A tyrosine set on a helix among aspartates and glutamates marks this site on a DUF3806 domain-containing protein from Pseudoduganella. Hydrophobic side chains and an acidic loop lie nearby. The binder is a nanobody, numbered sequentially along its chain. Every structure and outcome here is computed, and no binding has been measured.

Target: MPDFRELPADLVQDVAEYSRLGADFLQLDLDERPKAIIEAITAFIRKLKEEGGTLEEEQIIGIGALIGQQYVRRFGWHWAMVNFDEDGDDDNYFACVLPADNSLSNNPIHWVRETLKNPHSTNILLNFNMVESGVRPTVPNQAMGFY

Starting nanobody: QVQLQESGGGLVQAGGSLRLSCAASGSNLGKLLVGWYRQAPGKEREFVAGISISGSIEYADSVKGRFTISRDNAKNTVYLQMNSLKPEDTAVYYCAVATFPLRGNAIYNEDAYGYWGQGTQVTVSS

Folding the sequences together gives this model.
């Protein structure tokens, strides 16, 4: 059974700073509609992969935080520290975005890293649209990975 | 790819001071979680100090009040000012950059750091 904790205040600040960094890098206004931001990120990553490009660490982290914030803004999801309770590691918590019932989890920094590695990666916009349409698991507190 | 280079180590008498530098290429240290770690012979590597993107700073209890972490974004460099040095501070000092800065207790957690410098030796004689 996954364990959930609130984001510490300093990590709330860090998420905000990384989200601004991601938006600045992509030359996006943070006040843009959440879907427009997700569309821009998706198009950017697709073009980057077509060109064989790479990202620096702060860019990956920034884009990931920015993605997570759009799920918060559009769907009312929240950040939480999640321990997936694998192999009894009591200190292994990661910041994820989750719906209110914690049925799903998304670690958006990890998502960006995996998307960049995989030539056939999941479309970020497609995932966003699936949440928007209501097609998703609903079992509370499972923190099922949703990418 | 992030490459980190520590400098400023050396031999110093107890009570003395040293300033370590961590310079980077391939990343902006002002936008990352940066940590200092140290490893004495025969001991596990231990946390010394860290600074987050938001400017939050943490120190190991053993160095609080004696060591100061800071950064100079124009030079893309993070510093560790070490004052009132003791023989117990003798170690190889490493700087590191987090790839998982939003991990629980990331500043203190060695596993949050994915890039490490090669280290600089600090030796404090009595």
């Amino acid at each position: 059974m996954p364990d959930f904790r609130e984001l510490p205040a300093d990590l709330v600040q860090d998420v905000a700073e990384y989200s601004r960094l991601g938006a600045d890098f992509l030359q996006l206004d943070l006040d843009e509609r959440p879907k427009a931001i997700i569309e821009a990120i998706t198009a950017f990553i697709r073009k980057l992969k077509e060109e064989g490009g790479t990202l620096e660490e702060e860019q990956i982290i920034g884009i990931g935080a920015l993605i997570g914030q759009q799920y918060v803004r559009r769907f009312g999801w929240h950040w939480a520290m999640v321990n997936f309770d694998e192999d009894g590691d009591d200190d292994n918590y990661f910041a994820c975005v989750l719906p209110a019932d914690n049925s799903l989890s998304n670690n958006p920094i990890h998502w960006v890293r995996e998307t960049l590695k995989n030539p056939h990666s999941t479309n970020i916009l497609l995932n966003f649209n699936m949440v928007e349409s209501g097609v998703r698991p609903t079992v509370p507190n499972q923190a099922m990975g949703f990418y | 790819q992030v490459q980190l280079q520590e400098s400023g180590g050396g031999l110093v008498q107890a009570g003395g001071s040293l300033r370590l530098s961590c310079a980077a290429s391939g990343s902006n240290l002002g936008k990352l979680l940066v940590g200092w770690y140290r490893q004495a012979p025969g001991k596990e590597r231990e946390f010394v100090a860290g600074i987050s993107i938001s400017g939050s700073i943490e120190y190991a209890d053993s160095v609080k009040g004696r060591f100061t972490i800071s950064r100079d974004n124009a030079k893309n460099t993070v510093y560790l000012q070490m004052n009132s040095l003791k023989p117990e501070d003798t170690a190889v000092y490493y700087c590191a950059v987090a790839t998982f800065p939003l991990r629980g207790n990331a500043i203190y957690n060695e596993d949050a750091y994915g890039y490490w410098g090669q280290g600089t030796q600090v030796t404090v004689s009595s």

Each step mutates the baseline, the best design so far, and is compared with it.

The first step changes T to P at position 99 in CDR3, for a large predicted loss. T99 lies against the target's E57, and its backbone hydrogen-bonds to the target's R113. The mutant cannot be placed reliably, perhaps because proline's ring forces the loop out of shape.

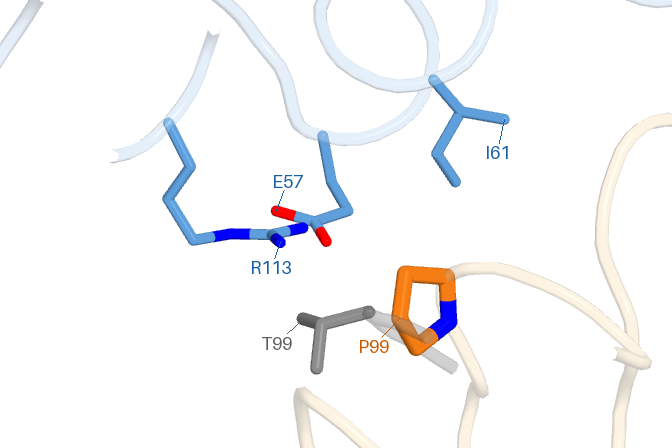
T to P at position 99 with target E57, I61 and R113; the old side chain is gray, the new one orange and the target's residues blue. Here and below, any dashes link polar atoms that lie close in one sampled model; the text goes by what most predictions agree on, which may be fewer bonds.

Next door, A to L at position 98 is expected to hurt badly. A98 only grazes the target's I61, and with leucine no dependable binding mode emerges. The base of CDR3 may lack room for a larger side chain.

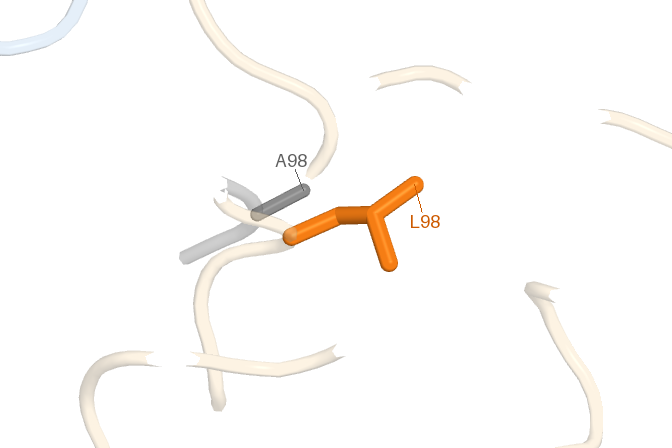
A to L at position 98, with no target residue near enough to draw.

In CDR1, S to R at position 27 gives a poorer predicted binder. Serine skims the target's E56 and E58, whereas arginine forms a salt bridge with E56. However, the binder's N28 and R103 lose hydrogen bonds to the target's E58 and N92, respectively, which may outweigh the new charge pair.

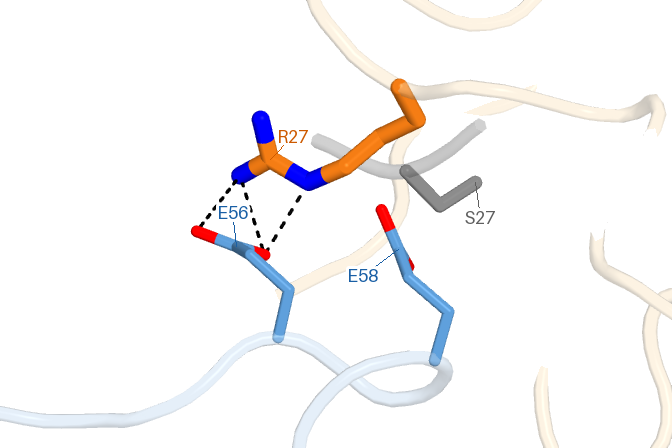
S to R at position 27, with target E56 and E58.

S to R at position 52 in CDR2 is expected to help. Serine hydrogen-bonds to the target's D14; arginine lies along both D10 and D14 and forms a salt bridge with D10. A long, positive side chain seems to suit this acidic helix, even though the binder's S54 and R103 give up hydrogen bonds to the target's D14 and N92. R52 joins the baseline.

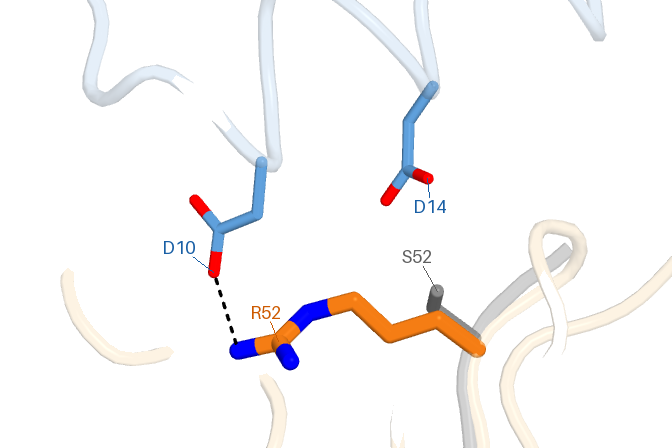
S to R at position 52, with target D10 and D14.

Two CDR3 mutations, L to D at position 102 and N to Y at position 109, are together predicted to be very harmful. L102 nestles against the target's V15, A95 and I109. Aspartate keeps the backbone bond to A95 and hydrogen-bonds to the target's N107, but leaves V15 and brings charge into a hydrophobic pocket. The binder's R103, N105 and new Y109 also let go of the target's D91. Either mutation could be responsible.

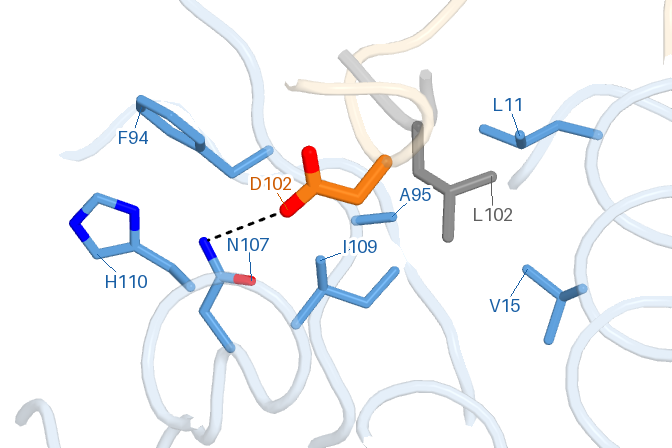
L to D at position 102, with target residues including V15, A95, N107 and I109.

Pairing I to V at position 53 in CDR2 with F to D at position 100 in CDR3 brings a predicted gain. Valine covers the target's D14, E17 and Y18, as isoleucine does. F100 has no lasting target contact, aspartate merely brushes the target's F94, and the binder's L102 loses its backbone bond to A95. These contacts do not explain the gain, and neither mutation can be credited alone. Both enter the baseline.

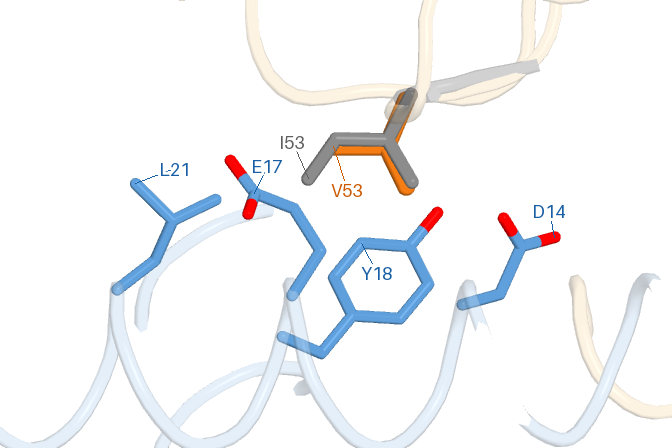
I to V at position 53, with target D14, E17, Y18 and L21.

L to R at position 33 in CDR1 is predicted to be harmless, without helping. Leucine hardly reaches the target's Y18, while arginine forms a salt bridge with its D14. The binder's R52 already serves this acidic patch, so more positive charge may add little. The baseline keeps leucine.

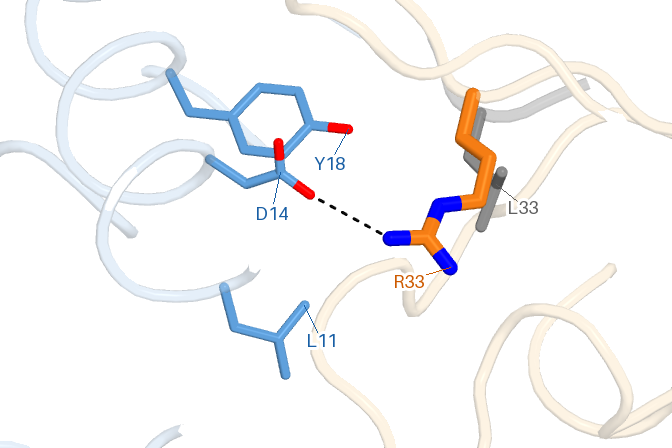
L to R at position 33, with target L11, D14 and Y18.

The next step, L to F at position 102, is expected to hurt. Phenylalanine retains leucine's contacts with the target's V15, Y18, A95 and I109, extends to L11, D14, A65 and W79, and restores the backbone bond to A95. The ring may crowd the pocket, so touching more of the target need not mean fitting it better.

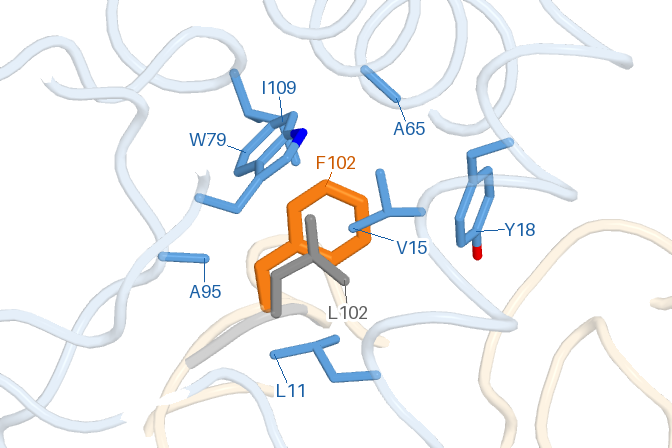
L to F at position 102, with target residues including V15, Y18, W79 and I109.

Combining S to Y at position 27 with P to G at position 101 produces a large predicted loss. S27 is peripheral, but P101 in CDR3 rests on the target's Y18 and I61. The mutant has no trustworthy modelled placement. Glycine removes a nonpolar ring and loosens the backbone, a plausible cause, although the tyrosine may contribute.

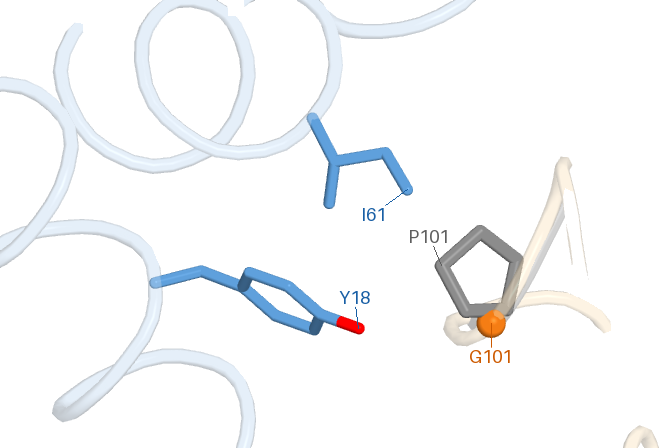
P to G at position 101, with target Y18 and I61.

R to W at position 103 in CDR3 makes a much poorer predicted binder. Arginine lies on the target's F94 and hydrogen-bonds to the backbone of its D91. Tryptophan contacts F94 and N92 but lacks that bond, and the binder's N105 and N109 lose D91 too. Arginine seems to secure the acidic loop in a way the bulky ring cannot.

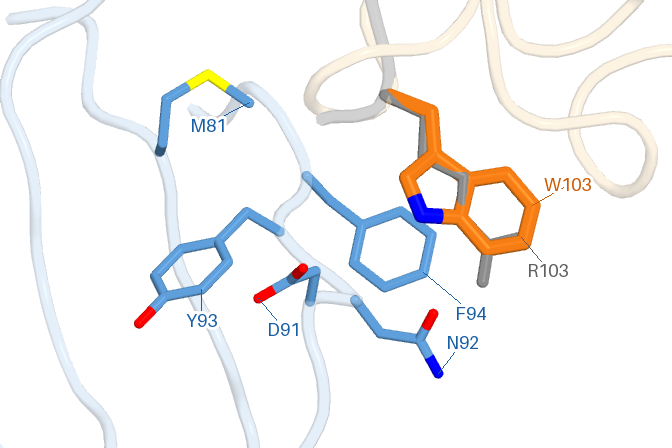
R to W at position 103, with target M81, D91, N92, Y93 and F94.

R to P at position 103 is also expected to hurt severely. Proline sits against the target's Y93, F94 and A95, but the bonds from binder positions 103 and 105 to D91 vanish, as does the backbone pairing of the binder's G104 with Y93. Both replacements weaken the modelled hold on D91, suggesting that nonpolar contact with F94 is not enough.

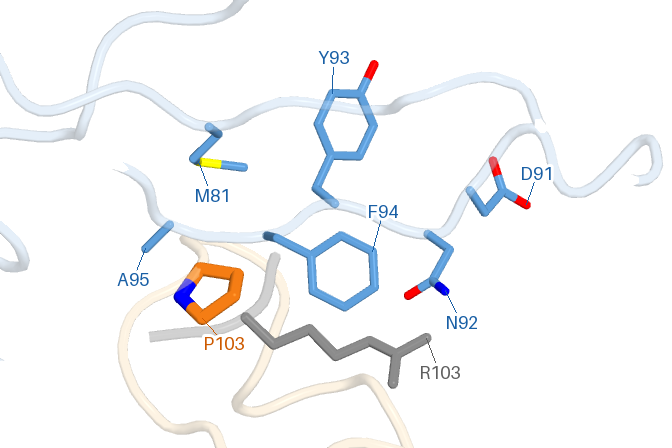
R to P at position 103, with target residues including D91, Y93, F94 and A95.

Further along CDR3, N to S at position 109 leaves predicted binding about level. Asparagine touches the target's D91 and hydrogen-bonds to its backbone; the shorter serine scarcely reaches it. The binder's N105 also loses its bond to D91, while L102 gains contact with the target's L11. These outer bonds appear dispensable while R103 remains. The baseline stands.

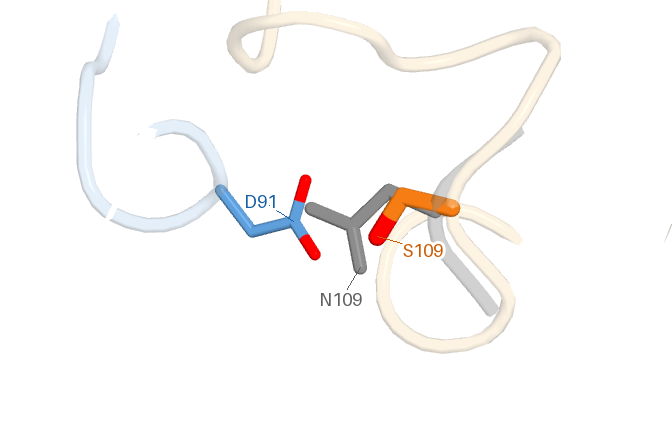
N to S at position 109, with target D91.

In CDR1, S to R at position 27 together with N to Y at position 28 is predicted to be very harmful. R27 again pairs with the target's E56. Y28 lacks asparagine's backbone bond to the target's E58, and the binder's K31 slips off that glutamate. Since R27 alone brings a smaller loss, tyrosine probably adds to the damage.

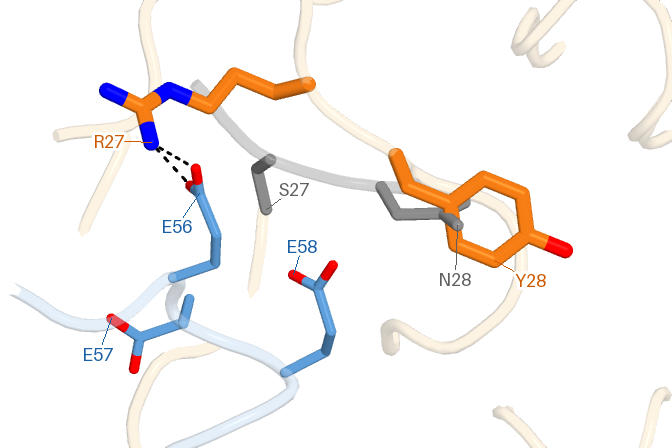
S to R at position 27 and N to Y at position 28, with target E56, E57 and E58.

K to R at position 31 in CDR1 is expected to make little difference. Both side chains lie against the target's L21 and E58, and each offers a long stem with a positive tip, suiting a leucine beside a glutamate. Lysine stays in the baseline.

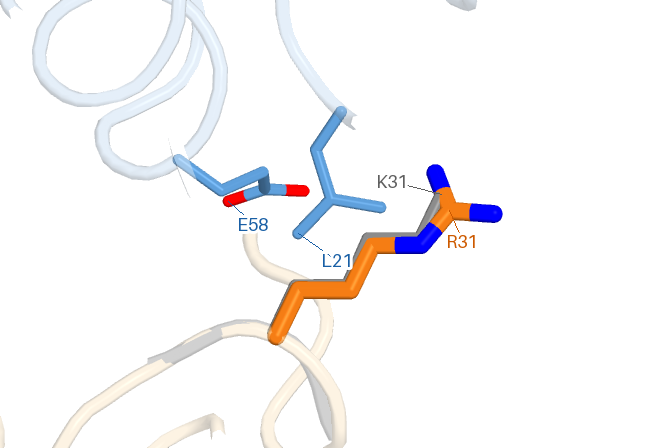
K to R at position 31, with target L21 and E58.

A large predicted loss follows N to R at position 28 combined with P to H at position 101. R28 preserves the backbone bond to the target's E58 and adds a salt bridge with it. Histidine keeps proline's contact with the target's I61 but not Y18, and the binder's V53 leaves the target's D14. Losing proline is a likely cause, though this step cannot separate the mutations.

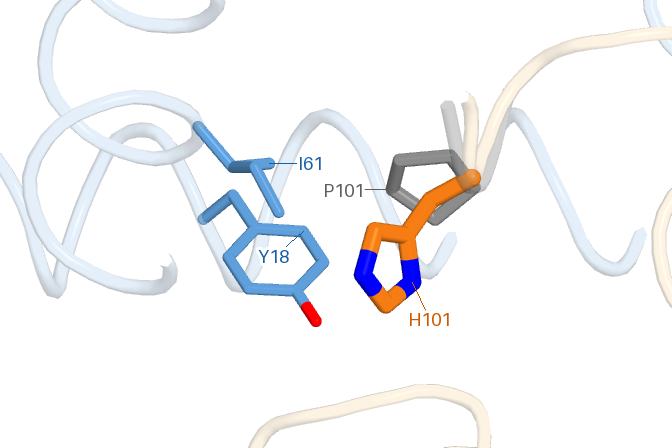
P to H at position 101, with target Y18 and I61.

N to L at position 105 in CDR3 is predicted to be neutral. A hydrogen bond to the target's D91 gives way to contact with its D90, again suggesting that this bond is optional. The baseline is unchanged.

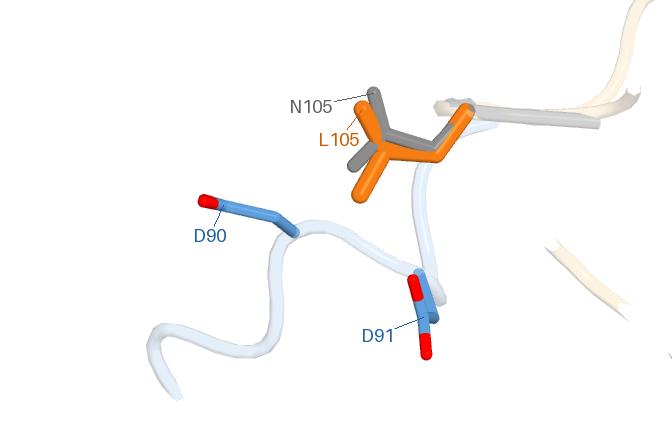
N to L at position 105, with target D90 and D91.

L to N at position 33 with D to Q at position 100 yields neither a predicted gain nor a loss. N33 makes a backbone hydrogen bond to the target's Y18, which leucine only skims, and Q100, like aspartate, just brushes the target's F94. Both positions seem tolerant of polar side chains. Neither mutation is kept.

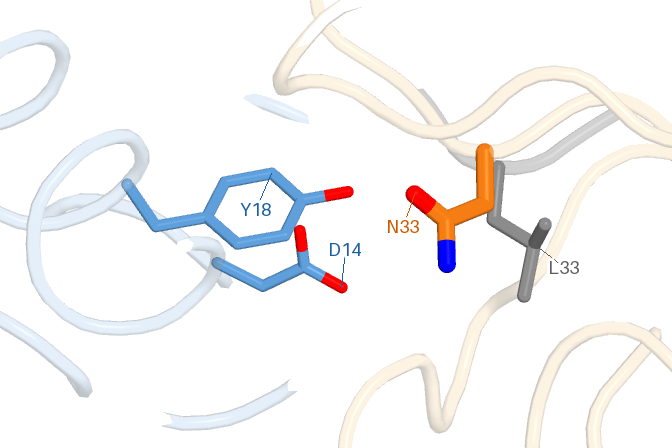
L to N at position 33, with target D14 and Y18.

N to D at position 28 gives a better predicted binder. Both residues hydrogen-bond through their backbone to the target's E58, so the contacts offer no explanation, particularly for an added negative charge near a glutamate. Aspartate may instead favor a suitable CDR1 shape. D28 joins the baseline.

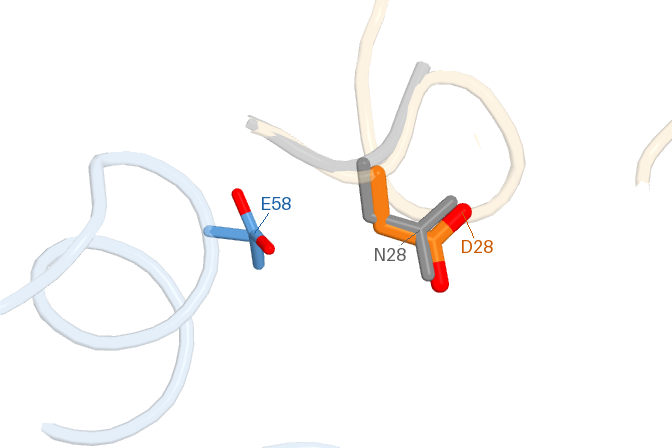
N to D at position 28, with target E58.

This baseline is the best design overall. With D28, R52, V53 and D100, it is a far better predicted binder than the starting nanobody, and its interface is modelled with confidence.

Final nanobody: QVQLQESGGGLVQAGGSLRLSCAASGSDLGKLLVGWYRQAPGKEREFVAGIRVSGSIEYADSVKGRFTISRDNAKNTVYLQMNSLKPEDTAVYYCAVATDPLRGNAIYNEDAYGYWGQGTQVTVSS

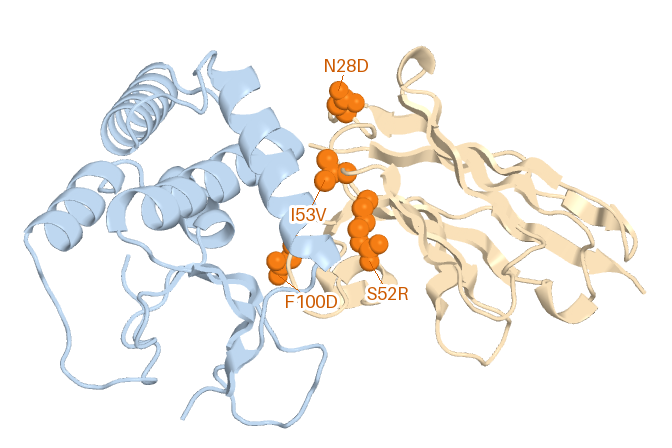
The final complex, with the target pale blue, the binder pale orange and side chains that differ from the start as orange spheres.

The predictions favor an interface centered on CDR3. They retain small A98, T99 beside the target's E57 and R113, and P101 on its Y18 and I61. Binder position 102 prefers leucine's moderate, nonpolar bulk among the target's V15, Y18, A95 and I109. Position 103 needs arginine's reach across F94 to the D91 backbone, with the binder's G104 pairing with the target's Y93.

In CDR2, they favor arginine at 52, which finally forms salt bridges with the target's D10 and D14, beside a branched nonpolar residue at 53. The binder's own E58 remains close to the target's D10, a possible repulsion left untested. CDR1 does best with serine at 27, aspartate at 28 holding the target's E58 through its backbone, and lysine or arginine at 31. Binder positions 33, 100, 105 and 109 allow some variation.

The predictions argue against extra bulk at 98 or 102, proline at 99 or 103, tryptophan at 103 and, less certainly, replacing P101 or putting charge at 102. Although this site is acidic, added positive charge is favored only at 52, and a new salt bridge does not by itself make a better predicted binder.